Designing a minibinder against the chaperone NapD

The target is NapD from Alphaproteobacteria, a chaperone for periplasmic nitrate reductase. The site is a face of beta strands with adjoining loops, and the binder is a helical miniprotein of 74 residues.

Target sequence, possibly a single domain: MSDPRWHVSSAVVTVADGAWQEVRRLVEAIDGVEVHGGDDTRLIVTIEGTSTGQLGDKLTEINLMEGVLAANMVFEHAEEPEETTCHST

Starting binder: NNLSKAERRVQAKESHAPVLLALLRFKSENGPVSVKELLEAKIVQEAYEKARPWFESNGIMLEEFIRNFLRAVQ

Co-folded model of the target and the binder:
Amino acid sequence: MSDPRWHVSSAVVTVADGAWQEVRRLVEAIDGVEVHGGDDTRLIVTIEGTSTGQLGDKLTEINLMEGVLAANMVFEHAEEPEETTCHST
Amino acid sequence: NNLSKAERRVQAKESHAPVLLALLRFKSENGPVSVKELLEAKIVQEAYEKARPWFESNGIMLEEFIRNFLRAVQ
């Protein structure tokens, strides 16, 4: 059984007026999601997981939160699989 | 070359998140901005220089990253 690939994305979460603290708390509770800052109306988050589908599921969960107006991915990156055994030295 | 999986993953997040924060800060302070204005902004360039090894190692173009950012913040 090979290790799953590691995926990370970053997203901008736009929040409704007055919802910033509650949304931050809910977002931070999702496994693999971290809040890195923001402004008055937006949060910058990173989302990590083991597949593009998992990142999308977490992004969907954020989009469905009370007080979230939008959550849009900026970038997604996947690590190369570790089972690759060739190394240049 | 001694970075563990966990360390590489922290490095990835700590490299690109500050670039996003710089983009957001510049846009928040200036309102409507273009890709070119964000590319040329000092705060963005300073964050990118610190993250440049990660962007370059992974083939990520700053200009495309900025375009995606603008799309995301509409």

The target's site combines nonpolar V12, I44, V74 and F75 with charged E34, D39, R42 and E48. The binder meets it mainly through helices 1 and 4. All structures and binding outcomes here are computational estimates, and none has been measured. Each trial edits the best design so far, and its edits are dropped unless described as kept.

1. What happens when V73A shortens a side chain in binder helix 4? Result: Predicted binding is about the same. Valine rests against target V12 and R42, whereas alanine makes a backbone hydrogen bond to R42. The valine's packing therefore seems dispensable.

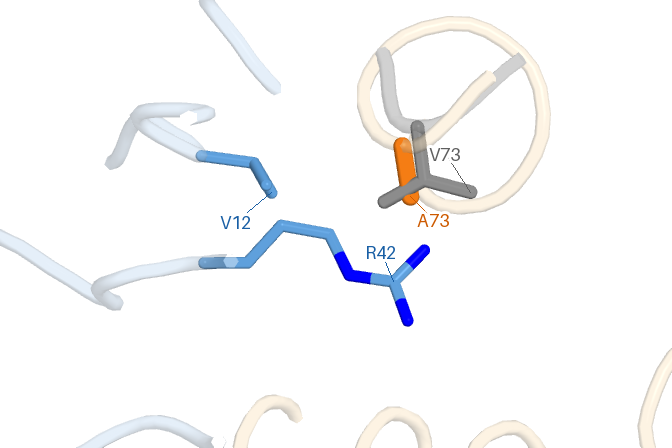
V73A beside target V12 and R42, with the old side chain gray, the new one orange and target residues blue. The close-ups each come from a single predicted structure, whose polar contacts are dashed; only those that persist from model to model count as bonds in the text.

2. How does R9P/L24M/A72F, spanning helices 1 and 4, fare? Result: It ranks far worse. No reliable bound arrangement emerges, so the new contacts are unknown. Proline cannot keep the salt bridge to target E79 and may distort the helix, while phenylalanine may crowd target V12 and N72.

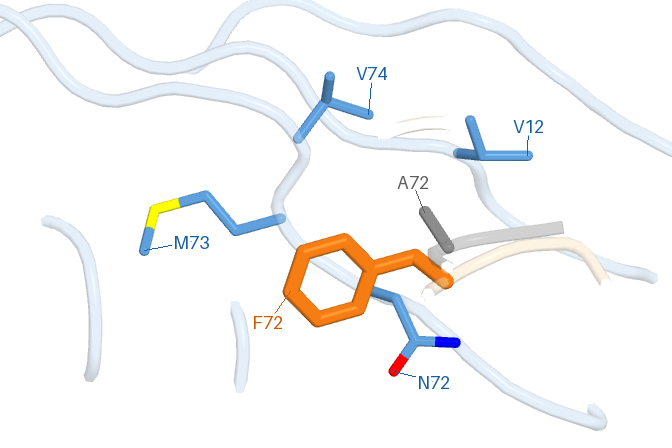
A72F laid onto the earlier design's pose, with target V12, N72, M73 and V74.

3. What follows from R8I/S28Q/N68G, at three polar positions? Result: Predicted binding is weaker. Isoleucine trades a salt bridge with target E82 for packing against W6, V8 and E48. The other edits remove hydrogen bonds to target D39 and the V74 backbone, so the added packing may not repay the lost polar contacts.

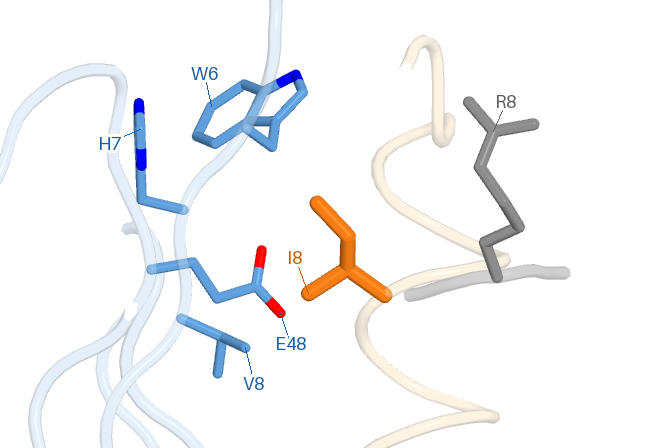
R8I with target W6, V8 and E48, the old binder laid onto the new pose.

4. Where does K5M/L20I/W54P, in helices 1 and 3, rank? Result: It comes out roughly level. Isoleucine preserves contact with target I44 and V74, but position 5 loses its salt bridges and position 54 leaves target F75 and H77. New contacts from binder H16 and N58 may compensate.

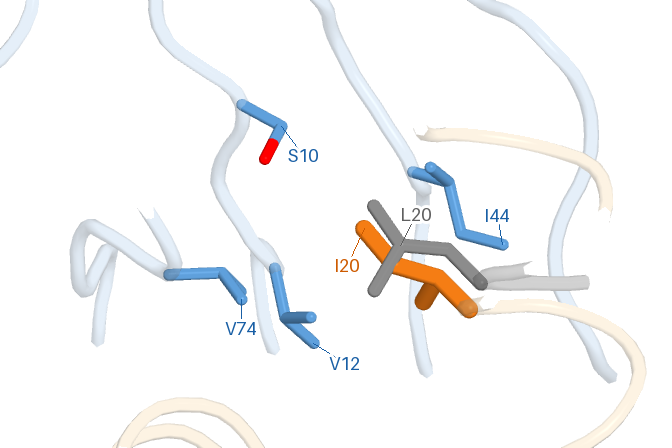
L20I among target S10, V12, I44 and V74.

5. Does E37D, a shorter acid in helix 2, make a difference? Result: The ranking is essentially unchanged. Neither side chain engages the target consistently, and the charge is conserved, which probably explains the tie.

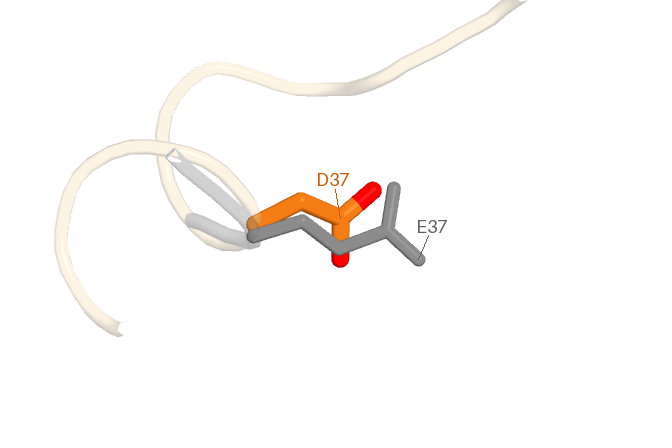
E37D, with no target residue near enough to draw.

6. What does L24R/W54N/F65L do at three packing positions? Result: It brings a large predicted loss. The binder has no dependable modelled placement. Arginine may fit poorly where leucine lies against target I44 and positively charged R42, and the other edits remove aromatic rings beside target F75, but their effects cannot be separated.

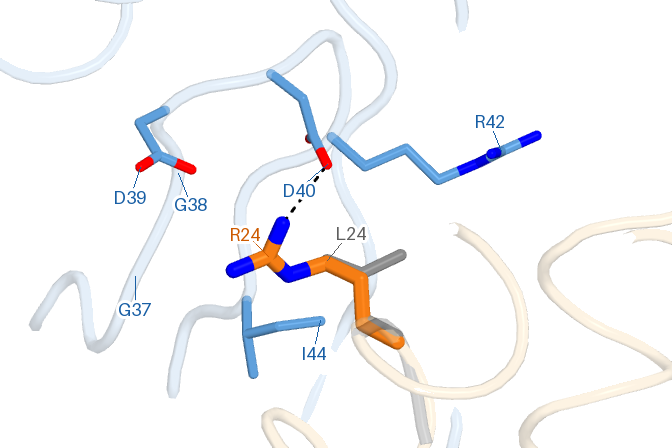
L24R near target G38, D39, R42 and I44.

7. How does helix 1 respond to K13A/L20F/S28D? Result: Predicted binding is far weaker. Alanine gives up salt bridges to target E34 and E48. Aspartate pairs with target R42 but puts negative charge beside D39, where serine had a hydrogen bond. These costs may outweigh phenylalanine's wider reach across target S10, A11 and V12, or the ring may itself be too large.

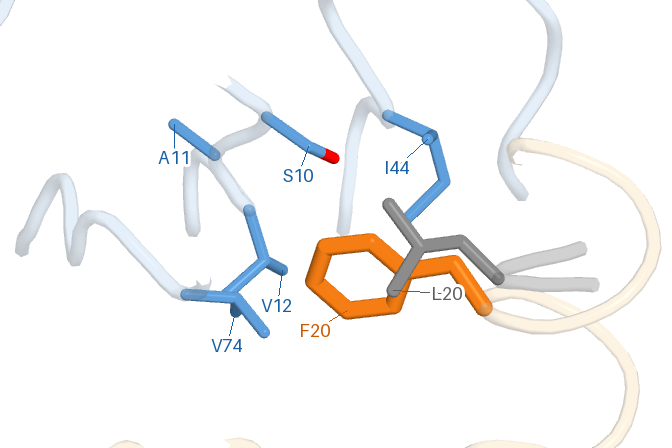
L20F with target S10, A11, V12, I44 and V74.

8. What comes of H16M, midway along helix 1? Result: Predicted binding is stronger, and the edit is kept. Histidine only grazes the target, while methionine settles against target S10 and F75. A flexible, nonpolar chain probably fills this space better, even though binder R8 loses its salt bridge to target E82.

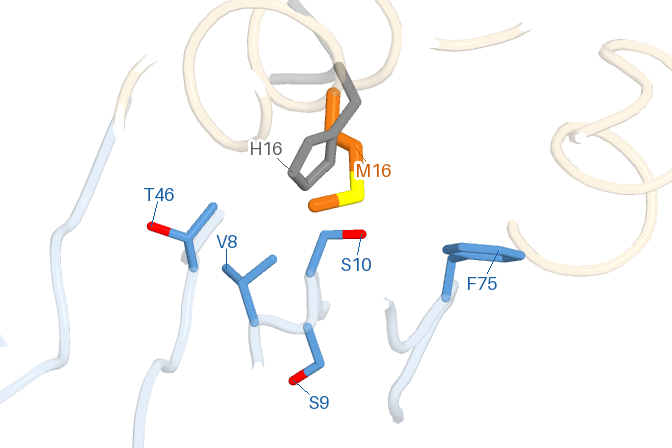
H16M amid target V8, S9, S10, T46 and F75.

9. And what of the same side chain in helix 4, with A72M? Result: It underperforms in silico. Methionine touches target N72, M73 and V74 but gives up alanine's contact with V12 and backbone hydrogen bond to N72. A small residue here probably lets the helix approach closely.

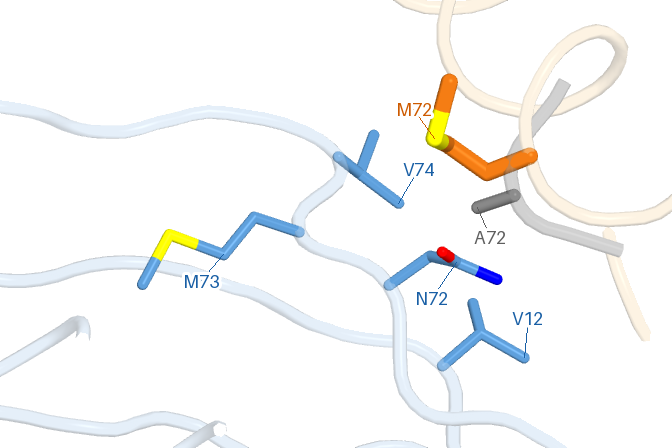
A72M beside target V12, N72, M73 and V74.

10. What if F69I/A72Y/V73W reshapes the end of helix 4? Result: The design ranks far worse. Position 69 moves from target V12 to V74, and backbone hydrogen bonds to target N72 and R42 disappear. The new rings plausibly hold the helix away from the strands, though no edit is tested alone.

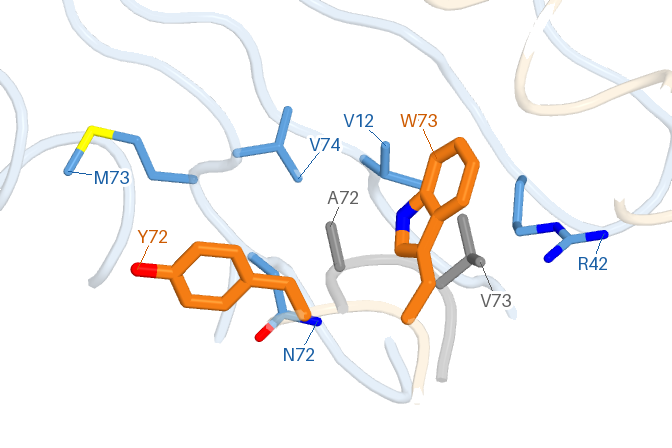
A72Y/V73W with target V12, R42, N72 and V74.

11. Which way does A12Q/S28E/F69L move the ranking? Result: The predicted loss is large. Glutamine finds no lasting partner, leucine leaves target V12 for V74, and glutamate replaces a hydrogen bond to target D39 with a like charge. The binder shifts and its M16 loses target F75, perhaps through both repulsion and altered packing.

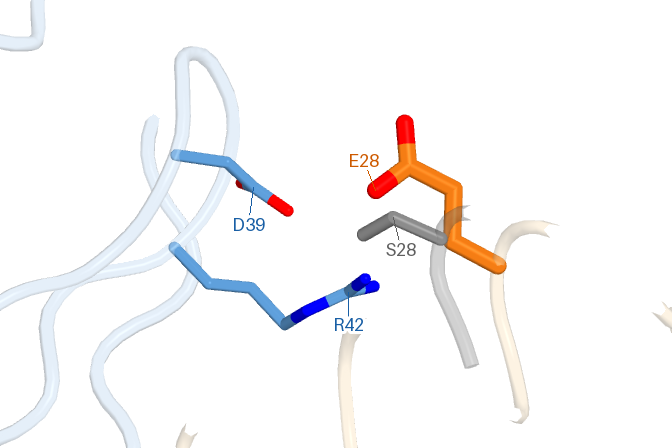
S28E near target D39 and R42.

12. How does an aromatic ring in helix 1, L21F, compare? Result: Predicted binding holds about steady. Phenylalanine retains target I44 but not H36 or G37, and the salt bridge to target E79 passes from binder R8 to R9. The position appears to tolerate a larger nonpolar residue.

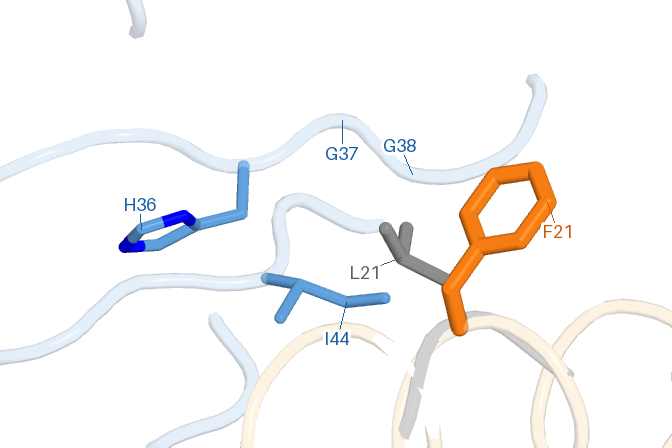
L21F with target H36, G37, G38 and I44.

13. What is the effect of R9M/K13H/V73W? Result: It underperforms by a wide margin in silico. Methionine still meets target W6, while tryptophan keeps target R42 but loses V12. Histidine hydrogen-bonds to target T46 but lacks lysine's salt bridges to E34 and E48. As in trial 7, losing that charge pairing is a plausible contributor.

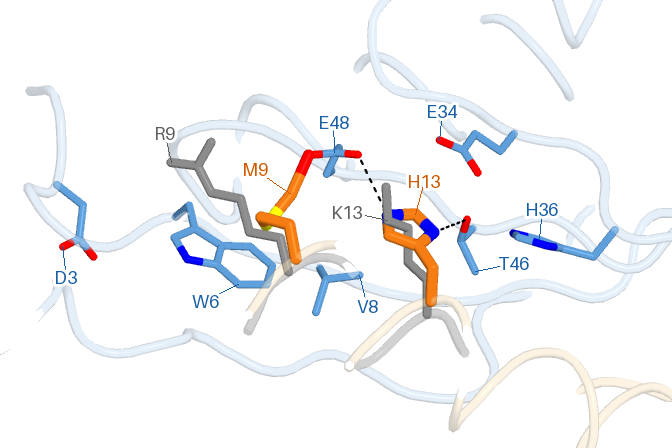
K13H/R9M with target W6, E34, H36, T46 and E48.

14. How do the smaller side chains of R8N/L21V/F65L perform? Result: They rank worse. Asparagine loses arginine's salt bridge to target E79, and valine reaches target I44 but no longer H36 or G37. Leucine keeps target V74 and F75, while binder M16 slips off target S10. Several modest losses may add up.

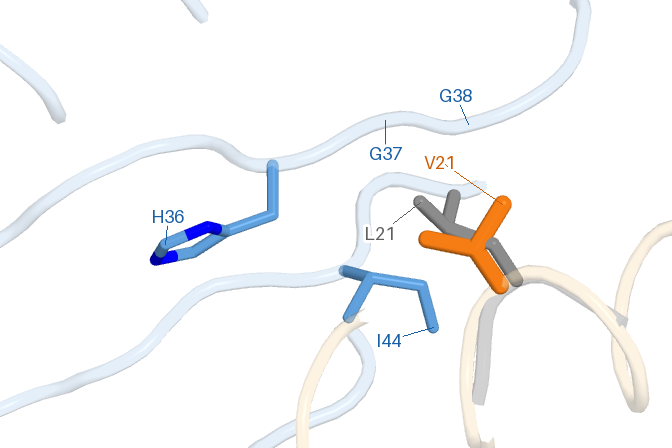
L21V beside target H36, G37, G38 and I44.

15. What about M16L/A17K/I60V, in helix 1 and a loop? Result: Binding is predicted to weaken. Leucine keeps target F75 but loses S10, lysine touches target H36 as alanine does, and the loop's valine falls short of target F75. Reduced reach at positions 16 and 60 is a possible cause.

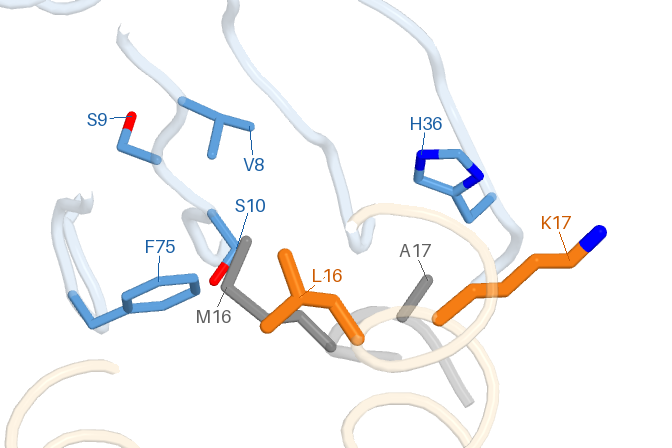
M16L/A17K with target V8, S10, H36 and F75.

16. Where does S28N/N68E/A72M leave the design? Result: It ranks far worse. Position 28 still hydrogen-bonds to target D39, but positions 68 and 72 lose their bonds to the target's V74 backbone and N72. The drop exceeds that of A72M alone, suggesting an added cost from the other edits.

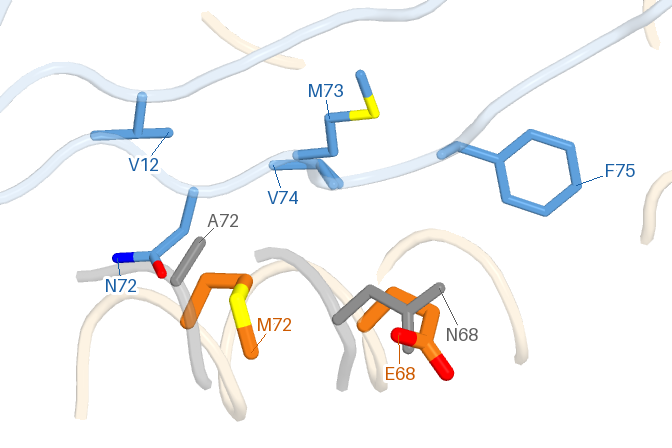
A72M/N68E near target V12, N72, V74 and F75.

17. What does P18I/P32K/M61I do, in helix 1 and the loops? Result: It outperforms the best design so far in silico, and all three edits are kept. None of these positions steadily contacts the target, before or after. Binder R9 takes over from R8 at target E79, and binder K13 gains target W6. Direct contacts do not explain the gain, although removing a helical proline could steady helix 1.

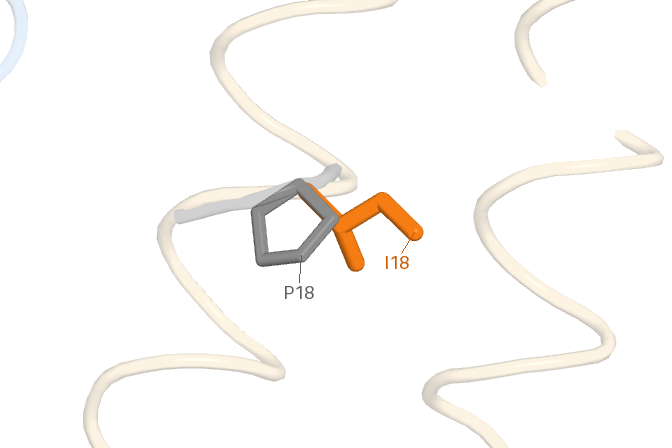
P18I, with no target residue near enough to draw.

18. How does A17H, in helix 1, turn out? Result: It gives a predicted loss. Histidine keeps alanine's contact with target H36 and adds a hydrogen bond, yet binder K13 loses target W6 and binder M16 loses target F75. The extra bulk may displace neighbouring side chains.

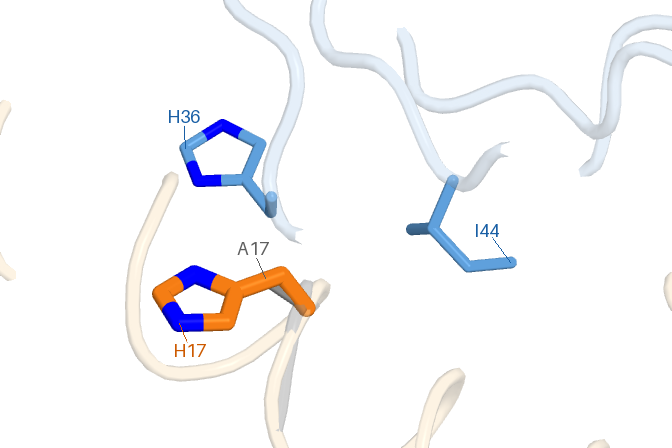
A17H beside target H36 and I44.

19. What happens with L24Y/W54Q/V73Q, spread over three helices? Result: Predicted binding is much weaker. Tyrosine hydrogen-bonds to target D39 but abandons G38 and I44. Position 54 loses target H77, and position 73 only brushes target V12 and R42. Lost packing probably outweighs the new polar contact.

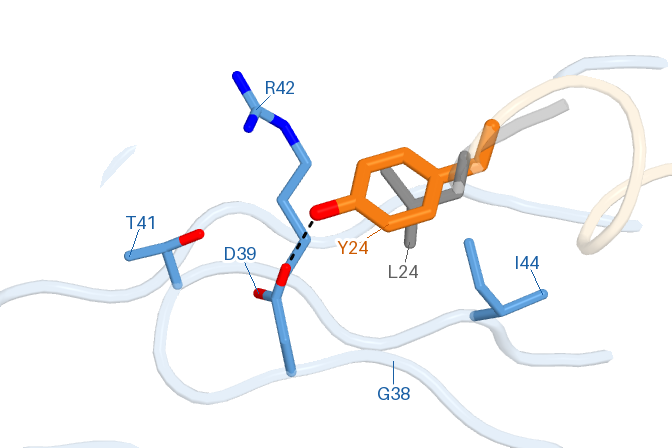
L24Y with target G38, D39, R42 and I44.

The best design overall carries H16M/P18I/P32K/M61I. It ranks far better than the start, and its interface is predicted with confidence.

Final binder: NNLSKAERRVQAKESMAIVLLALLRFKSENGKVSVKELLEAKIVQEAYEKARPWFESNGIILEEFIRNFLRAVQ

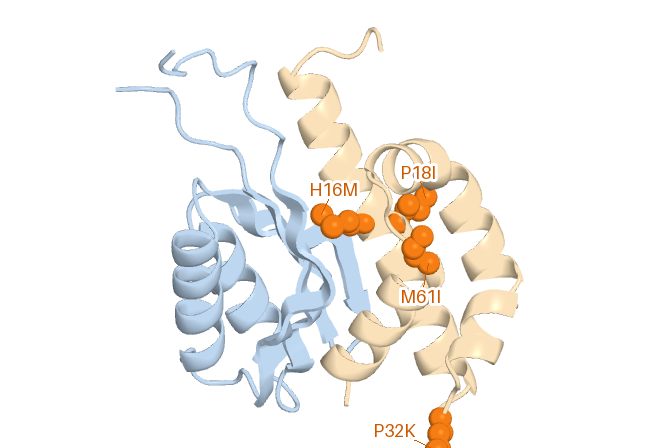
The final complex, with the target pale blue, the binder pale orange and side chains that differ from the start as orange spheres.

What, then, does this target want? The predictions favor a nonpolar stripe on binder helix 1: methionine at 16 against target V8, S10 and F75, and leucine-like residues at 20, 21 and 24 around target I44. Binder I60, F65 and F69 extend that packing over target F75, V74 and V12. Alanine is favored at binder positions 17 and 72, where single larger replacements rank worse.

Around this core, the predictions favor binder K13 against target E34 and E48, binder R9 against target E79, and neutral hydrogen-bonding residues at 28 and 68 for target D39 and the V74 backbone. These preferences come from combined edits and are less certain. The changes to avoid appear to be acids beside target D39, bulk where the helices approach closely, and polar swaps that sacrifice core packing.